The starting design is an antibody Fv of 230 residues, modelled against a bacterial dinitrogenase iron-molybdenum cofactor biosynthesis domain-containing protein.

Starting design: VH: QVQLVQSGAEVKKPGASVKVSCKASGYTLTGNFLNWVRQAPGQGLEWIGVIFPQFDIEWLDQKFKDRVTITVDKSTSTAYMELSSLRSEDTAVYYCARTSIRKKPRSYWGQGTLVTVSS VL: EIVLTQSPATLSLSPGERATLSCRASESLLYNGINFLNWFQQKPGQPPKLLIHAASSLASGVPSRFSGSGSGTDFTLTISSLEPEDFAVYFCQQTYSRPRTFGGGTKVEIK

Target: MDKIALIRIAVPTNDEVNIFPKMLGMADKMFIYEINEVQIKLIEKRNNPYAKTQQHLKTLDVYELLHDCEIIISAHIGKKGIQRLQERGVKLMYKKGNIQKALQDIL

This is the structural model for those sequences.
């Protein structure tokens, strides 16, 4: 039923340039990219309302924030987070450093 | 620099299967979309499916879903497309192809594999 | 699935002439300001070669006499002055939805 041939990628970040160096759920923002056979494009700078609270211990809320993403590129993801994401078929890529370099590595 | 080299021509009988290989050099298969496309003699192009090997994500045209398997051997940088229950209508040149989505896009196609299905 | 209709089926021209090739999609190919339409050239016995991506962006190594235009459902490939190597078949392709589809082609032949 889905007509648009897109894959959505989430990247946690605070400085908008680098992948957030700590746990996924602690990042201030999630940059949402769309990739297809034409391009990869930033489509949303999504706020993470759970970044600075103990809410990161409630992993469901963070992963519902990213419900529309098929791929997550992050430096770290908690063990329970990994399990939850894999149960949903979400693909994980562990990377540190520059976001644009990490995106080039998947092309 | 980037090359996609396909296996040689095949002659098959109806009901058999064929497995076409596509070996990449000059880049890793895991980093981009790889498409399979066919072209019947004297006719246009028909998309079969695509795989994104980095994440093992694939899509197949519905008309082939029951008969086509697309796989990648990452250690050899070789992709495979297997088509089963062959019919005479499956006679075609089969291509693997990728498009680099960098700033200036490039398209890389294998040389093609002729599959002939004859009774 | 999205149908692409190319016209004319055959275009008979001489070197130096301008070629104008049409591709019409059964649904809009526009998403977030981008048209998901490619143009390919194919010569006998060869695989297709990408000329234009995203309706109007020239692919690497393609001469500037090639240009693409249009949006939504109507697209045009223009060859400003035909060279001998430009006599070939041209296909449009949509990458908006799955399955990916191709037009039936326009053969540009020497008059």
């Amino acid at each position: 039923m889905d007509k648009i041939a897109l894959i959505r990628i989430a990247v946690p970040t605070n400085d908008e340039v680098n992948i957030f160096p700590k746990m996924l759920g602690m990042a201030d923002k999630m940059f949402i990219y769309e990739i297809n056979e034409v391009q990869i494009k930033l489509i949303e700078k999504r706020n993470n309302p759970y970044a600075k609270t103990q809410q990161h211990l409630k992993t469901l809320d963070v992963y519902e924030l990213l419900h529309d993403c098929e791929i997550i590129i992050s430096a770290h993801i908690g063990k329970k987070g990994i399990q939850r994401l894999q149960e949903r078929g979400v693909k994980l890529m562990y990377k540190k450093g520059n976001i644009q370099k990490a995106l080039q590595d998947i092309l | 620099q980037v090359q996609l080299v396909q296996s040689g021509a095949e002659v098959k009988k109806p009901g058999a299967s064929v497995k076409v290989s596509c070996k990449a050099s000059g880049y890793t298969l895991t980093g981009n979309f790889l498409n399979w496309v066919r072209q019947a003699p004297g006719q246009g192009l028909e998309w079969i499916g695509v795989i994104f090997p980095q994440f093992d994500i694939e899509w197949l045209d519905q008309k082939f879903k029951d008969r086509v398997t697309i796989t990648v051997d990452k250690s050899t940088s070789t992709a495979y497309m297997e088509l089963s229950s062959l019919r005479s209508e499956d006679t075609a040149v089969y291509y693997c192809a990728r498009t680099s989505i960098r700033k200036k896009p490039r398209s890389y196609w294998g040389q093609g594999t002729l599959v002939t299905v004859s009774s | 699935e999205i149908v692409l209709t190319q016209s004319p089926a055959t275009l008979s021209l001489s070197p130096g002439e301008r070629a104008t090739l049409s591709c019409r999609a059964s649904e809009s190919l526009l998403y977030n300001g981008i048209n998901f339409l490619n143009w390919f050239q194919q010569k006998p016995g060869q695989p297709p070669k990408l000329l234009i991506h995203a309706a109007s962006s020239l692919a690497s190594g393609v001469p500037s006499r090639f240009s693409g235009s249009g949006s939504g459902t109507d697209f045009t490939l223009t060859i400003s002055s035909l060279e001998p190597e430009d006599f070939a078949v041209y296909f449009c392709q949509q990458t908006y939805s799955r399955p990916r589809t191709f037009g039936g082609g326009t053969k540009v032949e020497i008059k």

Binder residues carry the prefix HC (heavy chain) or LC (light chain), and unprefixed residues belong to the target. Numbering runs sequentially along each chain. All structures and outcomes here come from computational prediction and assessment of the interface, not from measurement.

The heavy chain rests on a largely hydrophobic surface that includes Ile7, Ile35, Ile71 and Leu107. The light chain follows the target's N-terminal loop, from Lys3 to Leu6, and reaches across to Gln39 and Lys41. Both chains meet the turn at Glu37 and Val38.

The first design combines HC F55L and LC E27I. HC Phe55 lies against Ile71, Lys91, Met93 and Ile106, while LC Glu27 forms a salt bridge with Lys3. The result is a poorer predicted binder than the start. It cannot be placed reliably on the target, so contacts offer no explanation.

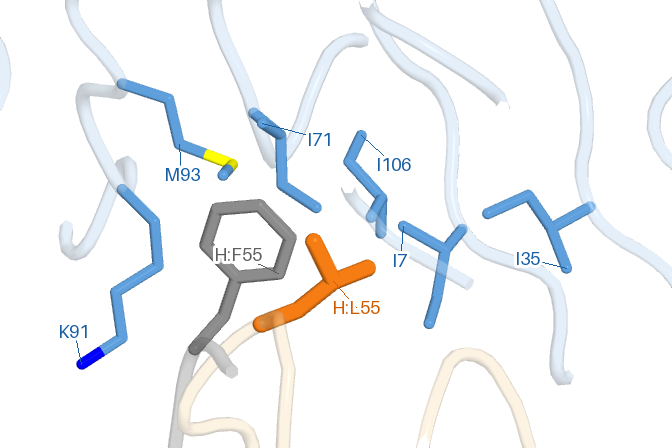
HC F55L beside target Ile71, Lys91, Met93 and Ile106, with the old side chain gray, the new one orange and the target's residues blue. In every panel, a dashed line is a polar contact in that particular model; the discussion ignores those that don't recur across predictions.

HC N35D and LC Y31A alter hydrogen-bonding side chains: HC Asn35 bonds to Glu37, and LC Tyr31 bonds to Glu34 while covering Ile4 and Leu6. The modelled interaction gets weaker, and the pose is uncertain. Aspartate may repel Glu37, and alanine has neither the ring nor the hydroxyl of tyrosine.

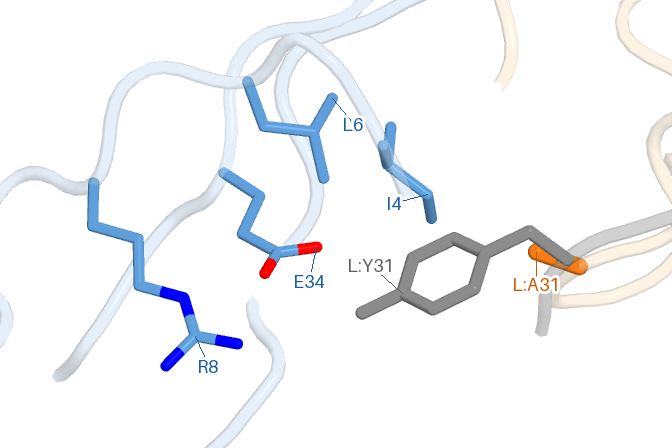
LC Y31A with target Ile4, Leu6 and Glu34.

The next design carries HC V50H, HC W59L and LC A54Y. HC Trp59 rests on Ile7, whereas HC Val50 only grazes Glu37 and LC Ala54 only grazes Val38. Predicted binding is far poorer, with no dependable pose. Larger residues may crowd the turn, or leucine may cover Ile7 less well.

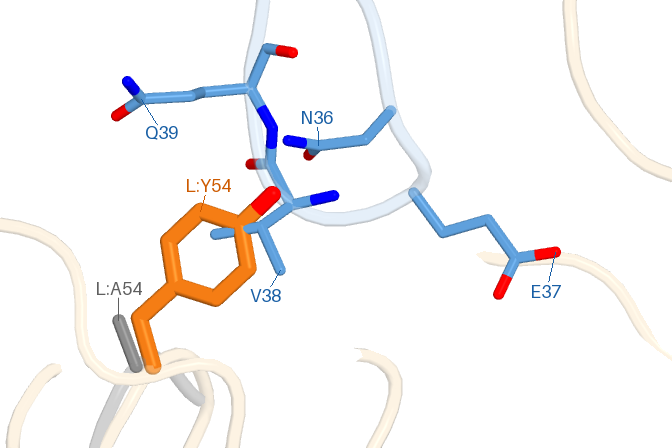
LC A54Y laid onto the earlier design's pose, near target Glu37 and Val38.

HC R102W replaces an arginine with no lasting target contact, and LC I34F replaces an isoleucine touching Gln39. This design is a better predicted binder and becomes the running best. HC Trp102 lies against Ile40, Gln104 and Leu107, while LC Phe34 stays on Gln39. The indole plausibly helps by burying additional nonpolar surface, although neither mutation is tested alone.

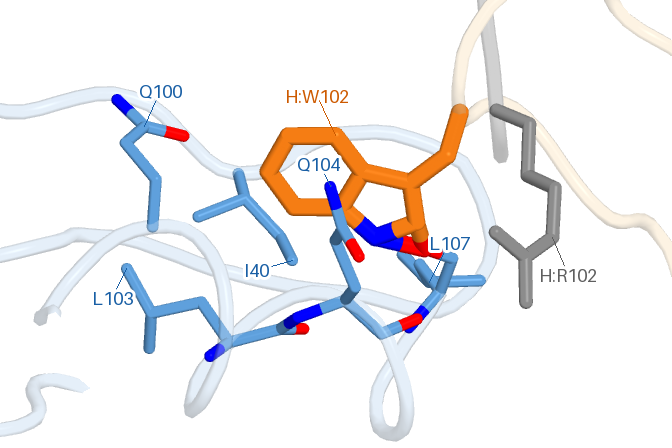
HC R102W with target Ile40, Gln104 and Leu107.

On this background, the reversion LC F34I joins LC F36D and LC S97I. Both phenylalanines touch Gln39, LC Phe36 also meets Leu6, and LC Ser97 brushes Lys3 and Ala5. The modelled interaction gets much weaker. No trustworthy pose emerges, but putting a charge where a ring was packed is a likely cost.

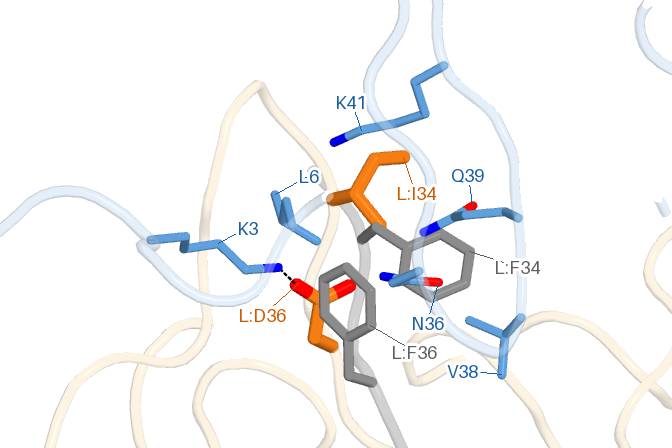
LC F36D and LC F34I near target Leu6, Val38 and Gln39.

Another design exchanges rings through LC F34H, LC F36W and LC Y96F. The phenylalanines cover Gln39 and Leu6 between them, and LC Tyr96 touches Ile4 while pairing its backbone with that of Ala5. It is a poorer predicted binder than the running best. LC Phe96 preserves the tyrosine's contacts, LC His34 moves to Lys41, and LC Trp36 adds Asn36. Nearby, LC His53 loses a hydrogen bond to the Val38 backbone, which suggests a disturbed fit around the turn.

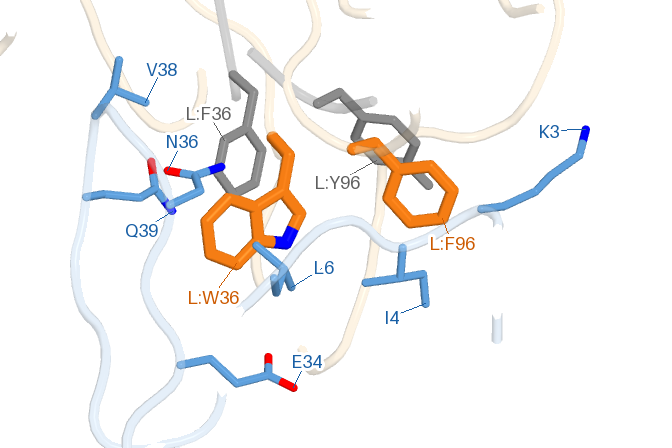
LC F36W and LC Y96F with target Ile4, Leu6, Asn36 and Gln39.

HC F33Y, LC Y31F and LC S97T each add or remove a small group. HC Phe33 contacts Ile35, Asn36, Glu37 and Leu107; LC Tyr31 meets Ile4, Leu6 and Glu34; LC Ser97 skims Lys3 and Ala5. Predicted binding weakens sharply, and the pose is unresolved. LC Phe31 cannot keep the hydrogen bond to Glu34, and the hydroxyl of HC Tyr33 may be hard to accommodate.

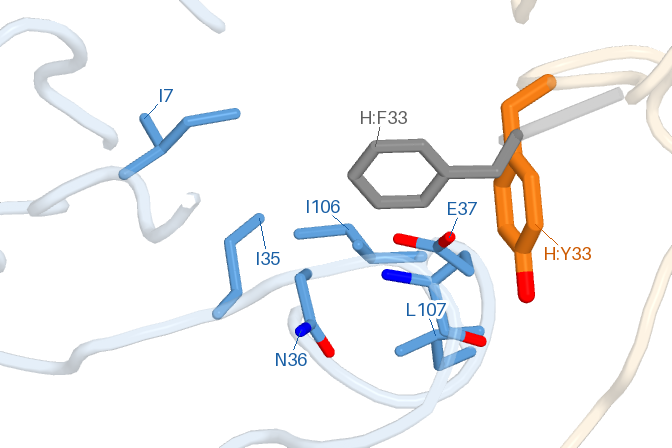
HC F33Y laid onto the earlier design's pose, beside target Ile35, Asn36, Glu37 and Leu107.

LC E27F, LC Y31I and LC F34Y change, respectively, the partner of Lys3, the tyrosine bonded to Glu34 and the ring on Gln39. The design is a far poorer predicted binder. Its placement is unreliable, though the new side chains at the first two sites cannot make the old polar bonds, which may contribute.

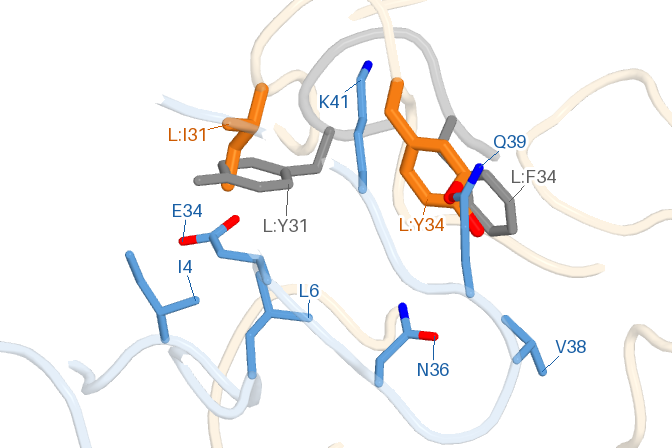
LC Y31I and LC F34Y with target Ile4, Leu6, Glu34 and Gln39.

Next, HC F33N replaces the ring lying along Ile35 to Glu37 and Leu107, and LC H53V replaces a framework histidine that touches Val38 and bonds to its backbone. The modelled interaction gets far weaker. HC Asn33 scarcely reaches Glu37, and LC Val53 touches Val38 without the hydrogen bond. Both chains probably lose some hold on the turn.

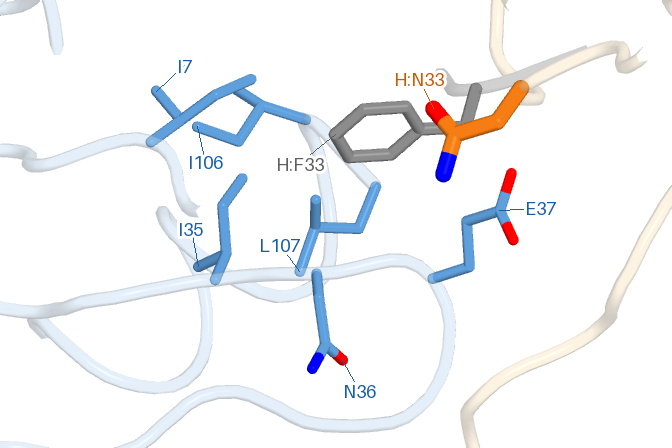
HC F33N with target Ile35, Asn36, Glu37 and Leu107.

Pairing HC F33Y with LC F34Y adds a hydroxyl to that same heavy-chain ring and to the ring on Gln39. A much poorer predicted binder results, without a credible pose. At least one site seems to tolerate the hydroxyl badly, but neither mutation has been isolated.

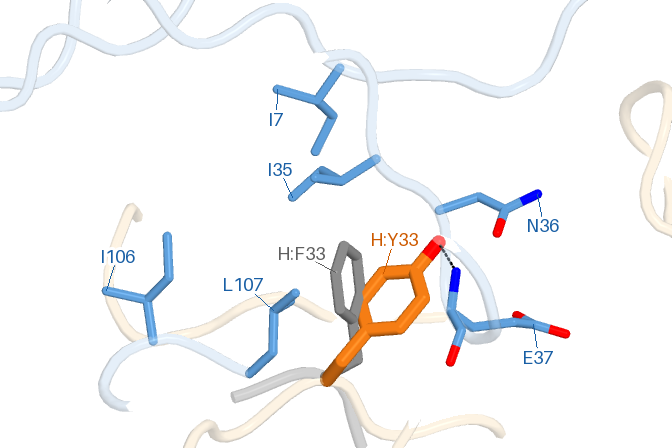
HC F33Y near target Ile7, Ile35, Glu37 and Leu107.

HC F55Y modifies the ring on Ile71, Lys91, Met93 and Ile106, while LC R100N replaces the arginine salt-bridged to Glu37. Predicted binding falls steeply. The geometry is uncertain, but a short, neutral asparagine cannot balance the glutamate's charge, a plausible part of the loss.

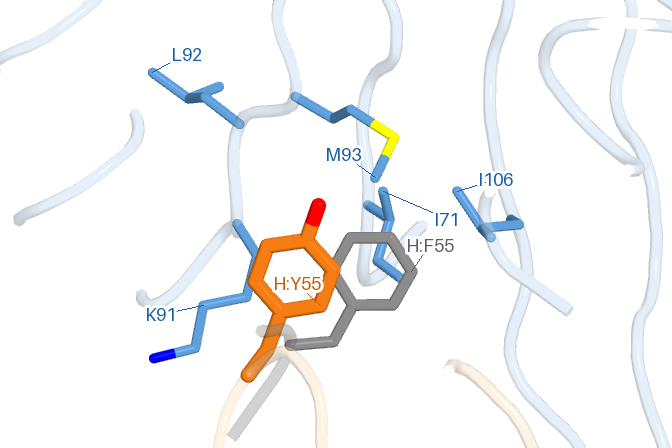
HC F55Y with target Ile71, Lys91, Met93 and Ile106.

In CDR-L3, LC S97K and LC P99T replace a serine in marginal contact with Lys3 and Ala5 and a proline with no consistent partner. The modelled interaction gets stronger, and both mutations pass into the running best. LC Lys97 lies against Asp2 and hydrogen-bonds to its backbone, while LC Thr99 bonds to Asp2 through backbone and side chain. Together they appear to secure more of the N-terminal loop.

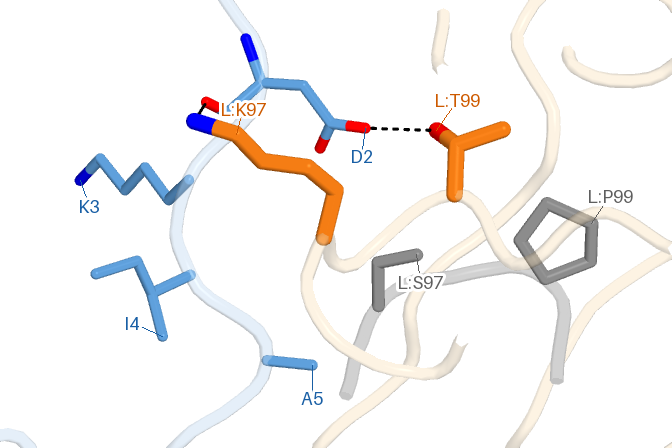
LC S97K and LC P99T beside target Asp2, Lys3 and Ala5.

HC I57H and HC T99F follow. The isoleucine sits on Ile7 and Ile71, and the threonine lightly touches Glu37 and Val38. This is a poorer predicted binder. HC His57 keeps Ile7 and trades Ile71 for a hydrogen bond to Glu70, while HC Phe99 presses against the turn. The added contacts may not repay the loss of hydrophobic packing or the cost of shielding Glu37 from water.

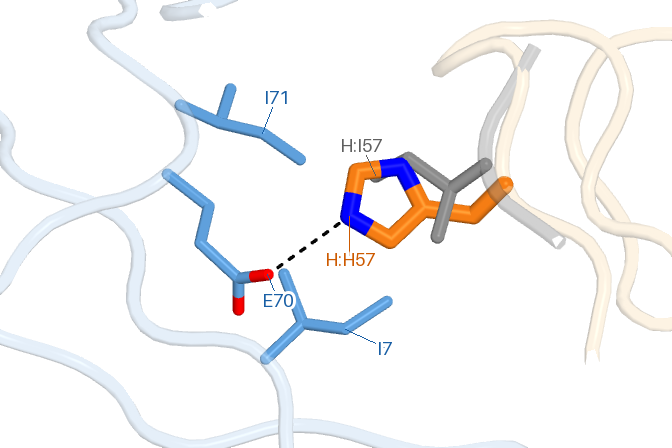
HC I57H with target Ile7, Glu70 and Ile71.

A further design combines HC F55S, HC K103E and LC N32D. HC Phe55 covers Ile71, Lys91, Met93 and Ile106, HC Lys103 has no stable contact, and LC Asn32 bonds through its backbone to Lys41. The design is a better predicted binder and takes over as the running best.

LC Asp32 forms a salt bridge with Lys41 and a hydrogen bond to Gln39. HC Ser55 only skims the old patch, and HC Glu103 stays clear of the target. Elsewhere, HC Asn32 pairs its backbone with that of Leu107, and HC Phe33 loses contacts. The new polar bonds may outweigh the lost packing, but the mutations' separate contributions are unknown.

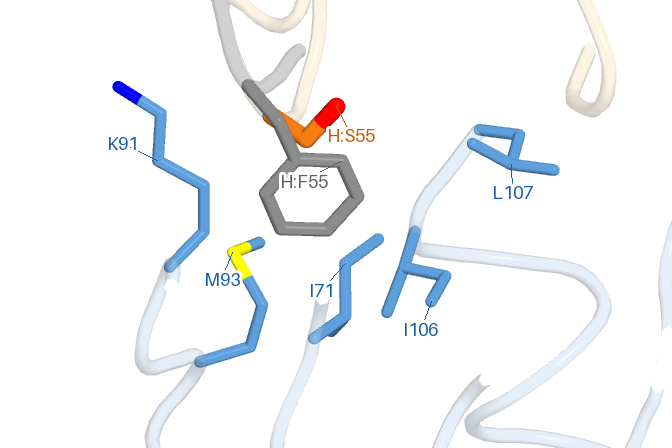
HC F55S with target Ile71, Lys91, Met93 and Ile106.

HC P53L, LC F36L and LC N38L are then introduced. The proline makes no regular contact, LC Phe36 now spans Asn36 to Val38, and LC Asn38 hydrogen-bonds to Glu37. The modelled interaction gets weaker. LC Leu36 retains only Val38, the other new leucines make no lasting contact, and LC Thr95 also loses its bond to Glu37. Depriving that carboxylate of polar partners is a likely penalty.

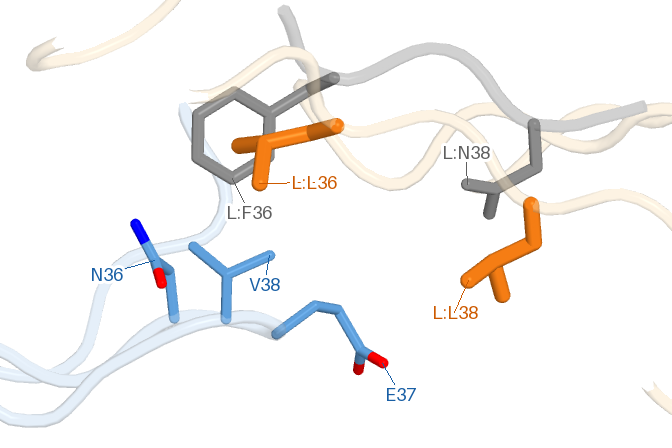
LC F36L and LC N38L with target Asn36, Glu37 and Val38.

Another combination is HC T30I, LC Y31S and LC F36Y. HC Thr30 touches Gln104 and Asp105 and bonds to the Gln104 backbone; LC Tyr31 meets Ile4, Leu6 and Glu34; LC Phe36 covers the turn. Predicted binding is poorer. HC Ile30 and LC Ser31 both disengage, and the hydrogen bonds that LC Tyr36 gains to Asn36 and Gln39 apparently do not compensate.

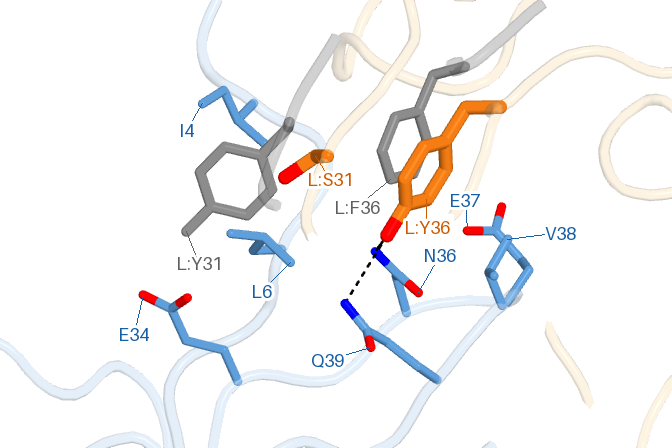
LC F36Y and LC Y31S with target Ile4, Leu6, Glu34, Asn36 and Gln39.

HC D56L, LC F36S and LC R98L come together. HC Asp56 grazes Lys91, and LC Phe36 lies over the turn. LC Arg98 touches Lys3 and Ala5, bonds to the backbones of Lys3, Ile4 and Leu6, and forms a salt bridge with Glu70. The modelled interaction gets much weaker, with no settled pose. Leucine cannot reproduce the arginine's side-chain bonds, nor serine the ring's packing, and either could matter.

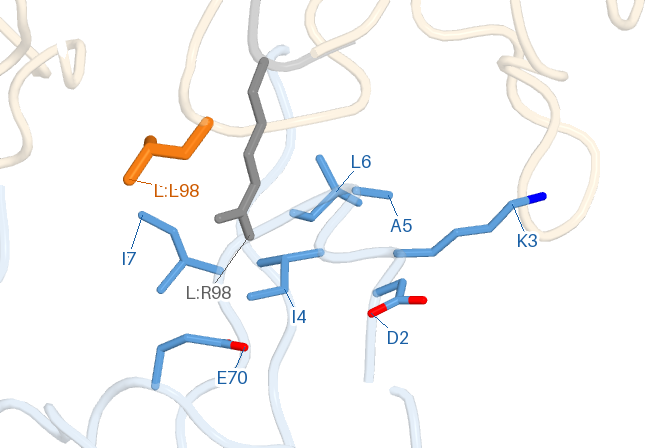
LC R98L with target Lys3, Ile4, Leu6 and Glu70.

HC I57R puts a charge where isoleucine meets Ile7, Ile71 and Lys91, and LC R98T shortens the residue linking the N-terminal loop to Glu70. The outcome is a far poorer predicted binder. The pose shifts: HC Arg57 lies on Ile4 and Ile7, and LC Thr98 bonds to the backbones of Asn36 and Glu37. The original side chains probably help hold the binder in register.

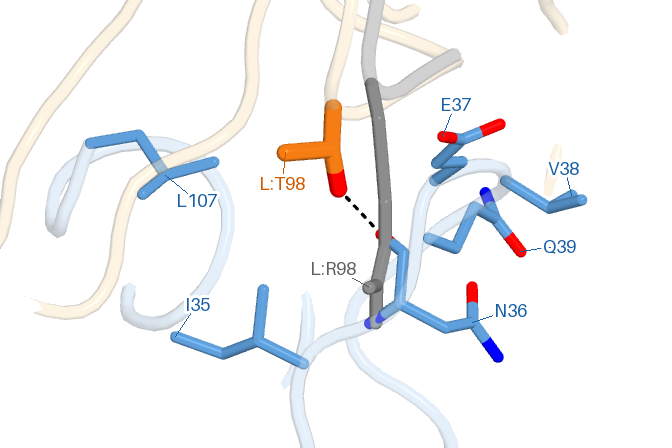
LC R98T near target Asn36 and Glu37, with the old binder laid onto the new pose.

The best design overall carries HC F55S, R102W and K103E with LC N32D, I34F, S97K and P99T. It is a far better predicted binder than the start, and its interface is modelled with confidence.

Best design: VH: QVQLVQSGAEVKKPGASVKVSCKASGYTLTGNFLNWVRQAPGQGLEWIGVIFPQSDIEWLDQKFKDRVTITVDKSTSTAYMELSSLRSEDTAVYYCARTSIWEKPRSYWGQGTLVTVSS VL: EIVLTQSPATLSLSPGERATLSCRASESLLYDGFNFLNWFQQKPGQPPKLLIHAASSLASGVPSRFSGSGSGTDFTLTISSLEPEDFAVYFCQQTYKRTRTFGGGTKVEIK

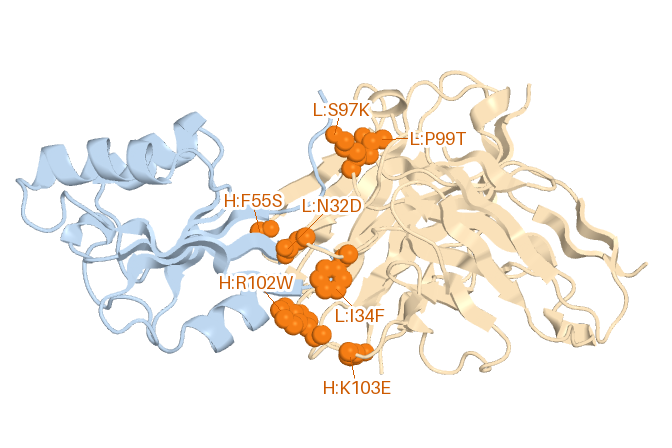
The whole final complex, with the target pale blue, the binder pale orange and side chains that differ from the start as orange spheres.

The predictions favor a binder that surrounds Glu37 with polar partners, here LC Asn38, LC Thr95 and the positive LC Arg100, and covers the adjoining residues with the rings of LC Phe34, LC Phe36 and LC His53. Along the N-terminal loop, they favor LC Tyr31 for combined packing and hydrogen bonding, backbone pairing at LC Tyr96, and LC Arg98 for its reach to the target's backbone and Glu70. The surface around Ile7 suits hydrophobic side chains such as HC Phe52, HC Ile57 and HC Trp59.

Predicted gains accompany new contacts at the edges: a large aromatic at HC position 102 against Ile40 and Gln104, hydrogen-bond donors at LC positions 97 and 99 for Asp2, and an acid at LC position 32 for Lys41. HC position 55 can do without its ring, at least alongside the accompanying mutations. Because mutations come in groups, the cautions are also inferences: avoid stripping partners from Glu37, crowding its turn, making HC position 57 polar, putting tyrosine at LC position 34, or replacing LC Tyr31, LC Phe36 or LC Arg98. Replacing HC Phe33 is also disfavored in every design that tries it, although that ring makes no steady contact in the best design.